User: The target is a SnoaL-like domain-containing protein from Alphaproteobacteria.

Target sequence: MHPTIQKFHDYVLADNHDDVPSLMAEDITFQPPTYWATWNGRDAVGAVLGHVGAVFQDFEYRRVMGSDNDWALEFQCKVDGLDCVGVDLITLNEDGLMQHFEVVMRPYKTIGALREAMNARVMKDPAFLKHKSALS

Starting minibinder sequence: SEEETAAELSRFAGEVPLEDLARQVKEKGESPNDALKPVMSRALKKWKKKRLGSEDAEPSEEVKQIAAAVEFENFFKLEDLVHQ

A model of the two together, with the target as the first chain:
């Protein structure tokens, strides 16, 4: 397992979202499972992942697959008591930093619950609203 | 109140129906963020004229945060219409 992927895996399981941005390229892109738009930049992506970490319950990794710079981390969790399975798709750059990060999930009902929970948190967090310009 | 401010800004923004903006985005190939910015700017100017007496008035930080939240809500709704 690439050292960056090992650190990301361990930070997520430890609920250590303060250190996750240190694993990112400054111009990282993140594609969430709930809408088409892309988040741009380490600061915005770190803030998004911090809120996601608060929404996901009972988070566990399943399979970790990949080689070189392309990795897939399958996970399971709950959102508002609803089951989900998802995959973190991560591409590393030549410096070993996370350059592209996409999440896909199932089932449809839990994706809807995730979108609602995230919107509620974002709307109540004044510090996060500054990141709206990072969406494209 | 915050709820009243959000409702007024949403009403002014709604003078441009989101379905019309979605059609514009699809036809012109512009980003939803770019399409929404002038709509939100106009809505804020109307709110400032109504509540502060001038469309060039400086709103409070609280009002700026409320306007950003309204824009977020409209962005997600617009993206839904663009992508089904």
């Amino acid at each position: 397992m690439h050292p960056t992927i090992q650190k990301f895996h361990d930070y997520v399981l430890a609920d250590n979202h303060d250190d996750v941005p240190s694993l990112m390229a400054e111009d990282i892109t993140f594609q969430p499972p709930t809408y088409w738009a892309t988040w741009n930049g380490r600061d915005a992506v770190g803030a998004v992942l911090g809120h996601v970490g608060a929404v996901f319950q009972d988070f566990e990794y399943r399979r970790v697959m990949g080689s070189d710079n392309d990795w897939a981390l399958e996970f399971q969790c709950k959102v508002d008591g609803l089951d989900c399975v998802g995959v973190d798709l991560i591409t590393l750059n030549e410096d070993g930093l996370m350059q592209h990060f996409e999440v896909v999930m199932r089932p449809y009902k839990t994706i809807g619950a995730l979108r609602e929970a995230m919107n509620a948190r974002v709307m109540k967090d004044p510090a996060f609203l500054k990141h709206k310009s990072a969406l494209s | 109140s915050e709820e009243e401010t959000a409702a007024e800004l949403s009403r002014f923004a709604g003078e441009v129906p989101l379905e019309d903006l979605a059609r514009q985005v699809k036809e012109k190939g512009e980003s939803p963020n770019d399409a929404l910015k002038p709509v939100m700017s106009r809505a804020l100017k109307k709110w400032k004229k109504k509540r502060l007496g001038s469309e060039d008035a400086e709103p409070s930080e609280e009002v700026k945060q409320i306007a950003a939240a309204v824009e977020f809500e409209n962005f997600f709704k617009l993206e839904d219409l663009v992508h089904q």

Expert: All structures and binding outcomes discussed here are computed rather than measured.

User: What's F72Y+E79L+D80S likely to do to binding?

Expert: Likely diminish it. All three sit on the binder's fourth helix. In the starting design, F72 lies against target W39, M123, F128, L129, K132 and L135, E79 hydrogen-bonds to the backbone of target W36 and A37, and D80 forms a salt bridge with target R115. The mutant has no reliable docked pose. Removing the acids or putting a hydroxyl among mostly nonpolar neighbours could each be responsible. The starting design remains the incumbent, the best so far.

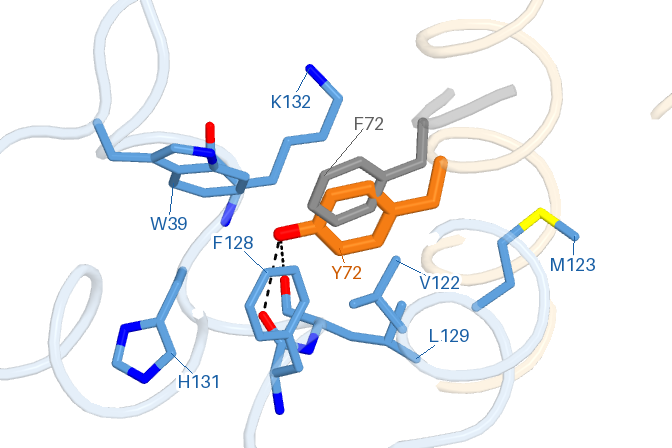
F72Y near target W39, M123, F128 and L129, with the old side chain gray, the new one orange and target residues blue. Only one of the repeated predictions is pictured each time, with dashes for its possible hydrogen bonds; only those that persist from model to model count as bonds in the text.

User: If Q65N were made, would binding to the target suffer?

Expert: No, predicted binding actually improves. Binder Q65, earlier on the same helix, only grazes target P126 and L129, whereas asparagine rests against P126. The shorter amide may fit this edge of the site more neatly. Q65N joins the incumbent.

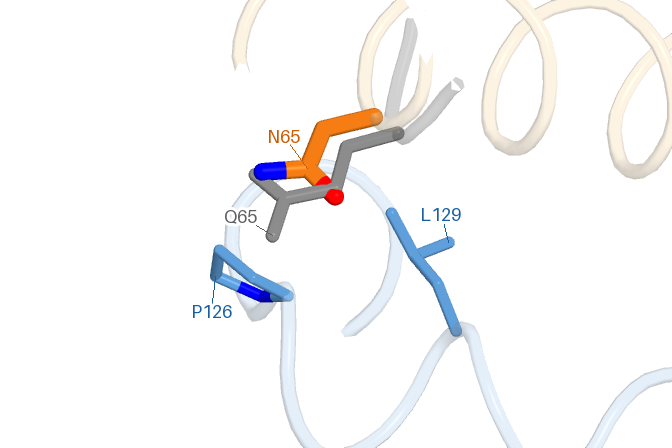
Q65N beside target P126 and L129.

User: Say we engineer V63T into the binder. Gain, loss, or no real change in binding?

Expert: No real change is predicted. Neither valine nor threonine at this fourth-helix position makes lasting contact with the target, so the added hydroxyl has little chance to matter. The incumbent keeps V63.

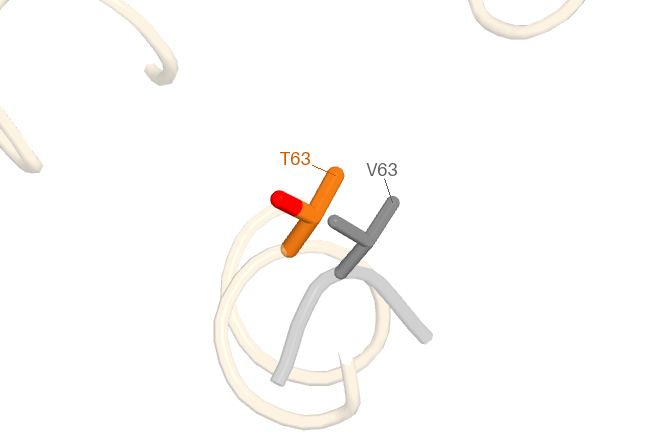
V63T, with no target residue close enough to draw.

User: Predict the consequence of E79D for target engagement.

Expert: Probably stronger engagement. Like the glutamate, aspartate lies against target loop residues W36 and A37 and hydrogen-bonds to their backbone. Elsewhere, binder N65 slips off target P126. The contacts alone don't explain the gain, though a shorter, less flexible acid may give up less freedom in making the same bonds. E79D is carried forward.

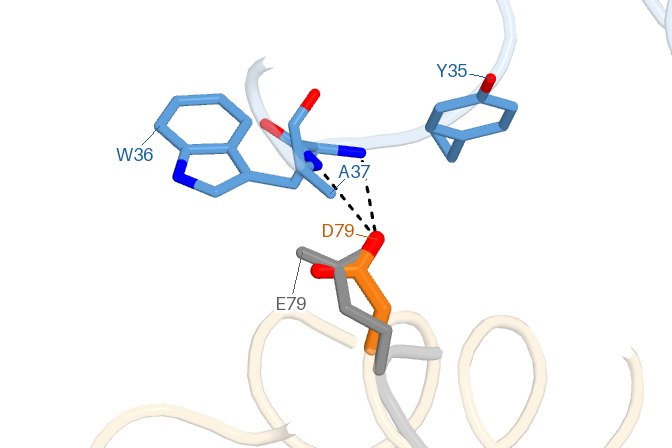
E79D beside target Y35, W36 and A37.

User: Statement: A69G would impair recognition of the target. True?

Expert: Not true; predicted recognition stays steady. Binder A69 only brushes target M123 and L129, and glycine does the same, while binder N65 picks up contact with L129. Glycine tends to weaken helices, but no net cost shows here. The incumbent retains A69.

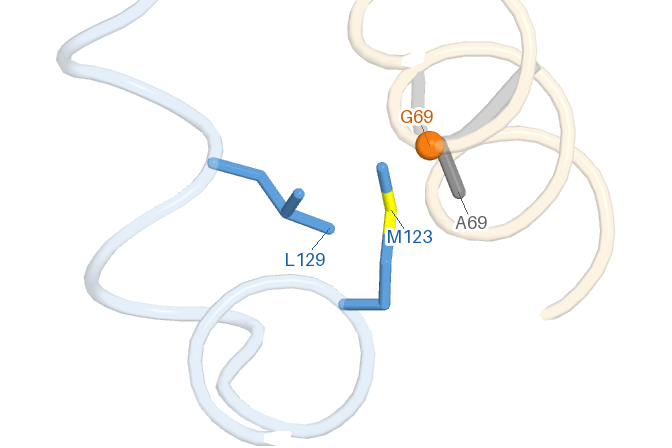
A69G near target M123 and L129.

User: Is the N65V mutant predicted to strengthen or weaken binding?

Expert: Neither; predicted binding stays about the same. Valine sits against target P126, which the incumbent's asparagine only skims, but binder E73 loses contact with target M123. Since both do about equally well, compact size may matter more than polarity at position 65. N65 stays.

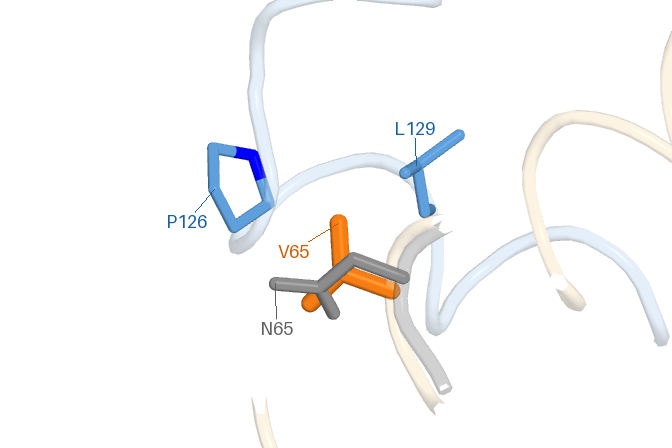
N65V beside target P126 and L129.

User: What's D79W likely to do to binding?

Expert: Likely diminish it sharply. Binder D79 hydrogen-bonds to the backbone of target W36 and A37, and with tryptophan no dependable pose emerges. The indole cannot accept hydrogen bonds as a carboxylate does, and it is probably too large to nestle against that loop. The incumbent is unchanged.

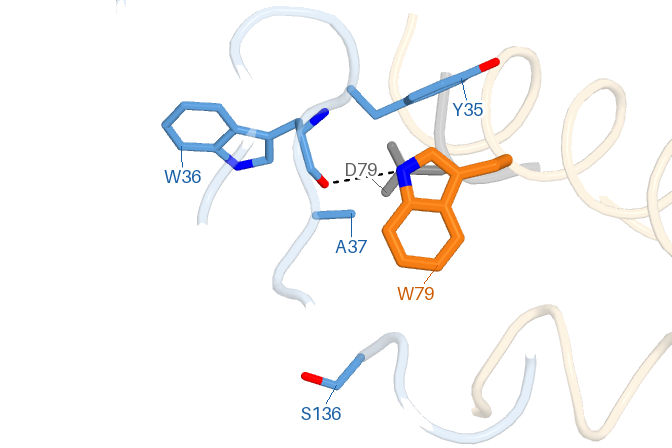
D79W with target Y35, W36, A37 and S136.

User: If F72L were made, would binding suffer?

Expert: No, predicted binding improves greatly. Leucine keeps target M123 and L129 but gives up the phenylalanine's contacts with W39, F128, K132 and L135. Around it, binder N65 now meets target P126, binder A69 meets target M123, and binder F76 meets target N119, although binder E73 leaves M123. A plausible reading is that the ring props the helix away from the target, and a smaller hydrophobe lets its neighbours settle in. F72L enters the incumbent.

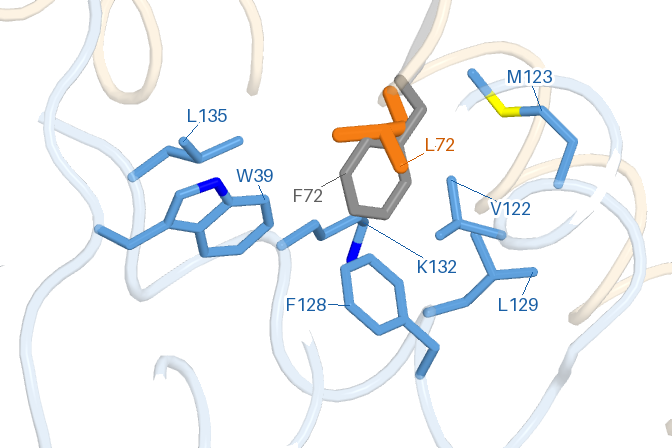
F72L among target W39, M123, F128, L129, K132 and L135.

User: Say we introduce D80W. Gain, loss, or no real change?

Expert: A predicted loss. The salt bridge from binder D80 to target R115 disappears, and tryptophan finds no stable contact in its place. Binder F76 also loses target N119. The charge pair probably helps secure this end of the helix, and the incumbent keeps it.

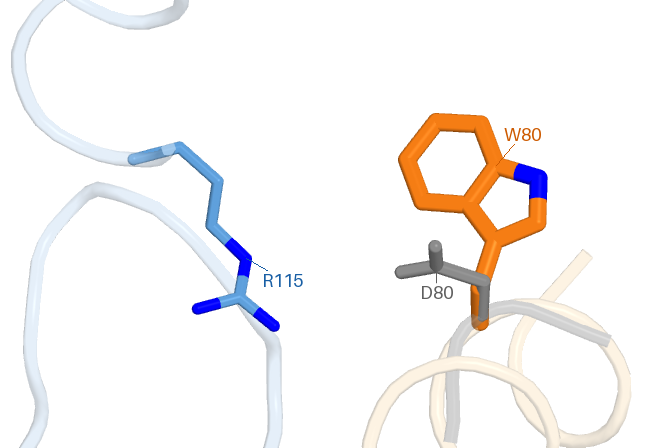
D80W near target R115.

User: Predict the consequence of E71A+D80E+H83N for target engagement.

Expert: Probably weaker engagement. Binder A71 still touches target K132 but cannot form the glutamate's salt bridge. Binder E80, though still acidic, fails to hold target R115. Binder N83 lies against target W36 as the histidine does, and binder F76 loses target N119. The missing charge pairs are plausible causes, but the substitutions cannot be judged separately. None is kept.

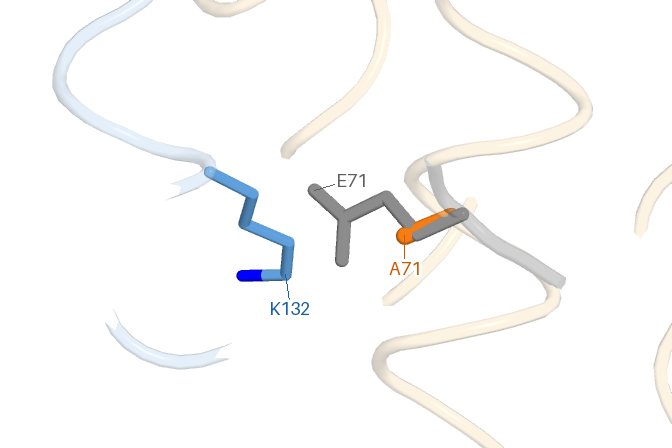
E71A beside target K132.

User: Statement: F75L+D79S+D80E would impair recognition of the target. True?

Expert: True, predicted recognition is severely impaired. Binder F75 spans target A37 and L135, while leucine reaches only L135. Serine at binder 79 loses the backbone hydrogen bonds to target W36 and A37, and merely brushes A37 and S136. This time binder E80 does pair with target R115. New contacts from binder L72 to target F128 and K132, and from binder F76 to target W39, don't compensate. A loosened grip on the W36 loop is the likeliest explanation, and the incumbent stands.

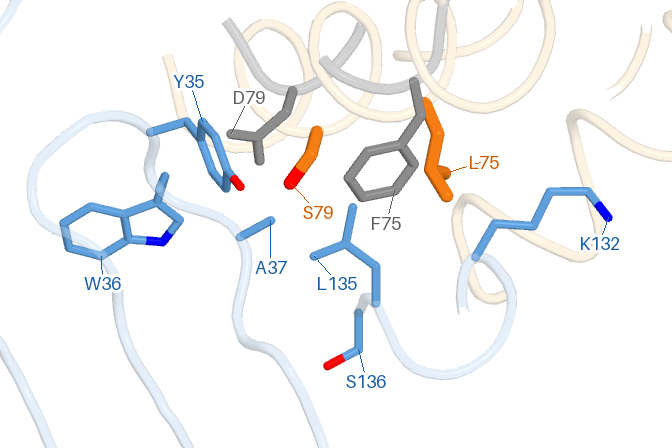
D79S and F75L near target W36, A37, L135 and S136.

User: Is A68I+E73L+F76V predicted to strengthen or weaken binding?

Expert: Predicted to weaken it. On the fourth helix, I68 touches target L129 and K132 just as alanine does, and L73 gains a hold on target N119 and M123. Binder V76 keeps target Y35 and adds contact and a backbone hydrogen bond with R115, but loses the ring's reach to N119, M123 and L135. Binder N65 and L72 also leave target P126 and M123, respectively. Losing the ring may outweigh the gains, though this mutant doesn't isolate it. All three are dropped.

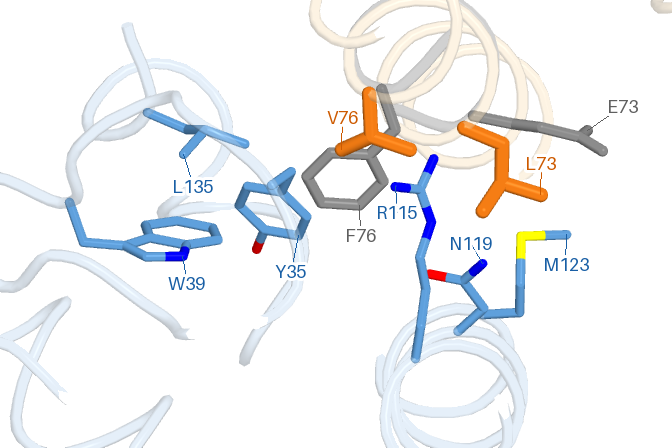
F76V and E73L near target Y35, R115, N119, M123 and L135.

User: What's P32K+K64E+E71Q likely to do to binding?

Expert: Likely enhance it. On the binder's third helix, K32 grazes target A37 and S136, where proline has no lasting contact. Position 64, on the fourth helix, stays clear of the target with either charge. Binder Q71 still lies against target K132, without the salt bridge, and binder L72 shifts from target L129 to F128. These contacts don't single out a cause, but they suggest that the salt bridge to K132 is dispensable. All three join the incumbent.

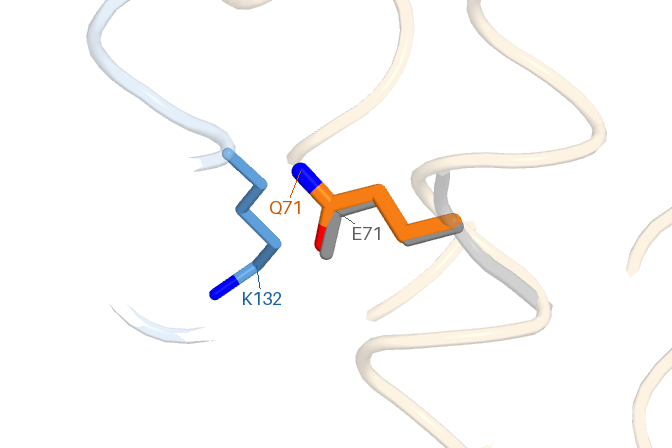
E71Q beside target K132.

User: If A69L were made, would binding suffer?

Expert: Yes, binding is predicted to suffer. Leucine touches the same target residues that alanine now does, M123 and L129. Binder L72 trades target F128 for K132, binder N65 loses target P126, and binder F76 loses target N119. Given that glycine is tolerated in an earlier design, the helices probably pass too closely here for extra bulk. A69 remains.

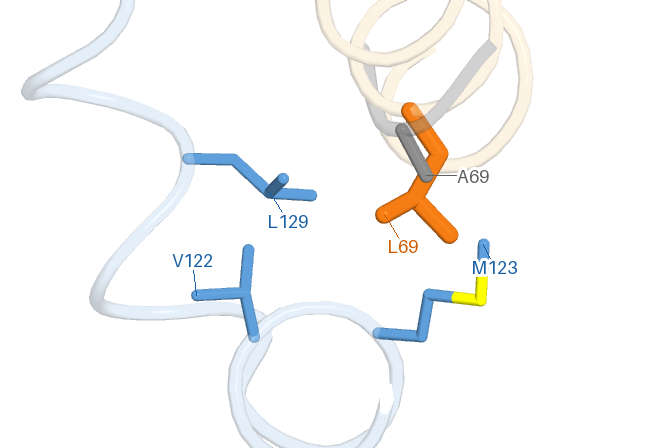
A69L near target V122, M123 and L129.

User: Say we engineer in D79H. Gain, loss, or no real change?

Expert: A large predicted loss. Histidine lies against target Y35 and W36 and keeps a hydrogen bond to the W36 backbone, but loses A37. Binder A69 and L72 come away from target M123 and F128, respectively, while binder E73 gains M123. A mostly neutral ring seems a poor replacement for a compact carboxylate that engages both W36 and A37. The incumbent keeps D79.

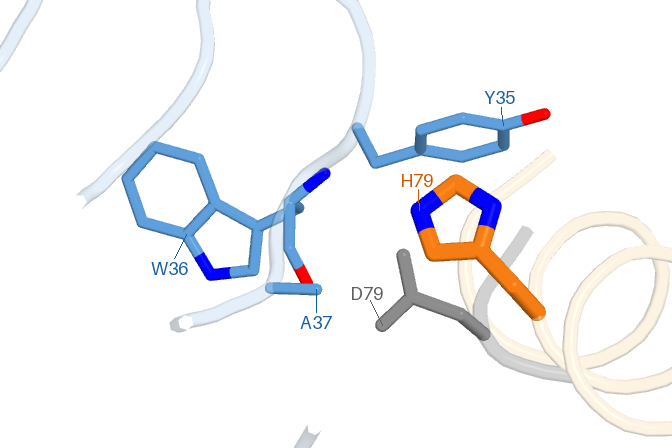
D79H beside target Y35, W36 and A37.

User: Predict the consequence of F76N for target engagement.

Expert: Probably weaker engagement. Binder F76 covers target Y35, N119, M123 and L135. Asparagine touches only Y35, albeit with a hydrogen bond, and binder L72 loses target F128. That polar link apparently cannot repay the loss of broad nonpolar packing, so F76 stays.

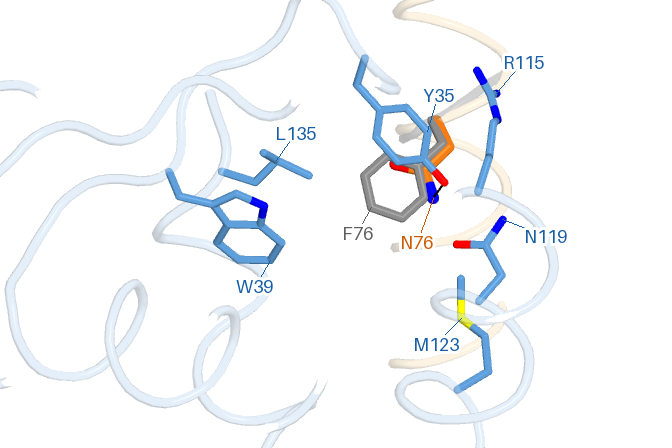
F76N among target Y35, N119, M123 and L135.

User: Statement: D79K would impair recognition of the target. True?

Expert: True, and the predicted damage is large. The aspartate's hydrogen bonds to the backbone of target W36 and A37 give way to a mutant with no trustworthy pose. Lysine is long, positive and a hydrogen-bond donor, which probably makes it a poor partner for backbone NH groups. It is not adopted.

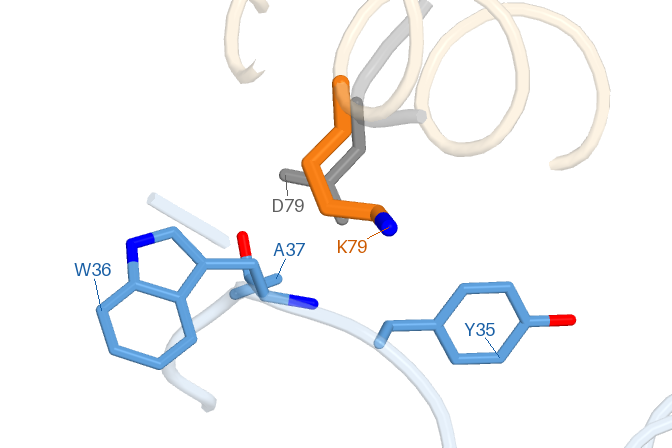
D79K with target Y35, W36 and A37.

User: Is K32A predicted to strengthen or weaken binding?

Expert: Predicted to weaken it. Binder K32 only skims target A37 and S136, and alanine makes no lasting contact. Such light contacts hardly explain the drop. Still, the lysine's reach or charge seems useful, and simply being rid of proline may not account for the earlier gain. The incumbent keeps K32.

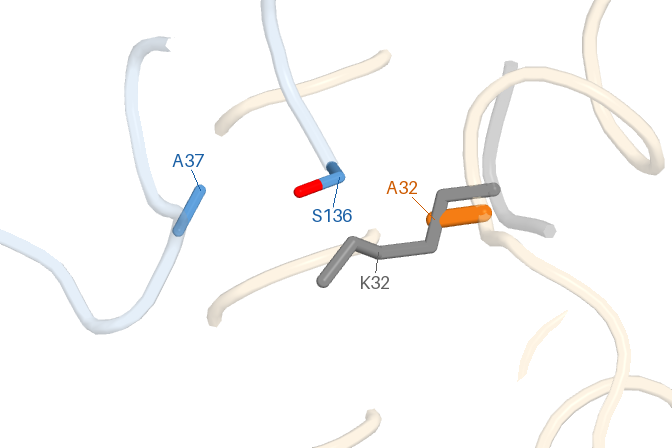
K32A near target A37 and S136.

User: What's F76K likely to do to binding?

Expert: Likely diminish it greatly. The ring's packing against target Y35, N119, M123 and L135 is removed, and the mutant cannot be placed with confidence. Lysine would bring a charge into a largely nonpolar patch near the target's positive R115, which may be why it fares worse than asparagine. F76 is retained.

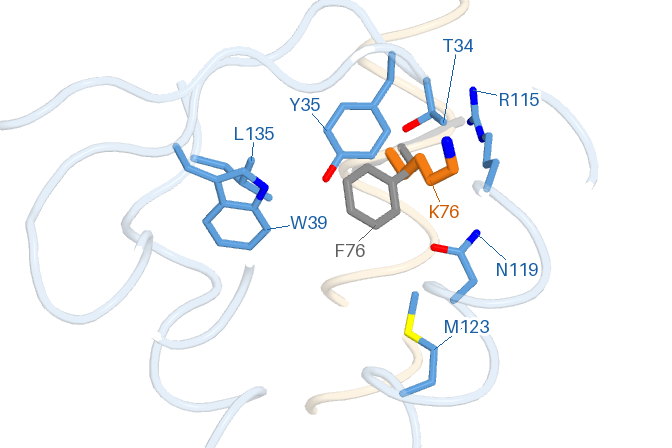
F76K laid onto the incumbent's pose, with target Y35, R115, N119, M123 and L135.

User: Which design is best overall, and what does this target want from a binder?

Expert: The best carries P32K+K64E+Q65N+E71Q+F72L+E79D. It has a confidently modelled interface and is predicted to bind far better than the starting design.

Final sequence: SEEETAAELSRFAGEVPLEDLARQVKEKGESKNDALKPVMSRALKKWKKKRLGSEDAEPSEEVENIAAAVQLENFFKLDDLVHQ

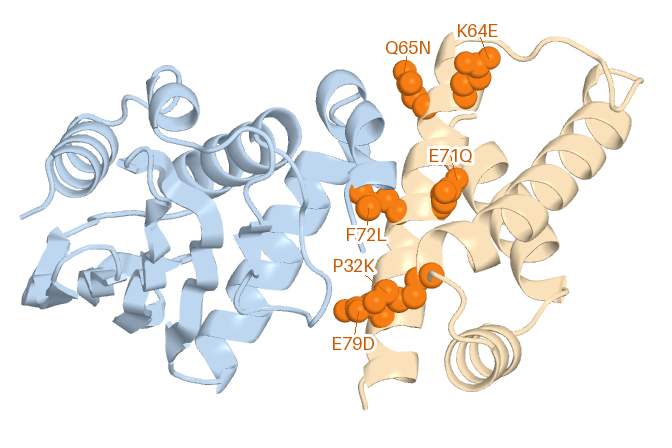
The final complex, with the target pale blue, the binder pale orange and side chains that differ from the start as orange spheres.

The predictions favor a closely seated fourth helix with a nonpolar middle and acidic anchors near its end. Binder 79 is best as aspartate, bonded to the backbone of target W36 and A37, and binder 80 as aspartate paired with target R115. Leucine suits binder 72, against target M123 and F128, while phenylalanine suits binder 76, across target Y35, N119, M123 and L135. Binder 69 should stay small, and binder 65 does well with a compact residue beside target P126. Lysine is preferred to alanine at binder 32, and glutamine serves at binder 71 without a salt bridge.

Binder F75 on target A37 and L135, binder A68 on target L129 and K132, binder H83 on target W36, and binder N33 bonded to the backbone of target K132 and L135 complete the modelled interface, though none is tested alone.

The predictions disfavor bulky or positive residues at binder 79, polar or charged ones at 76, tryptophan at 80, and extra bulk at 69 or 72, where a smaller side chain appears to let the whole helix fit better.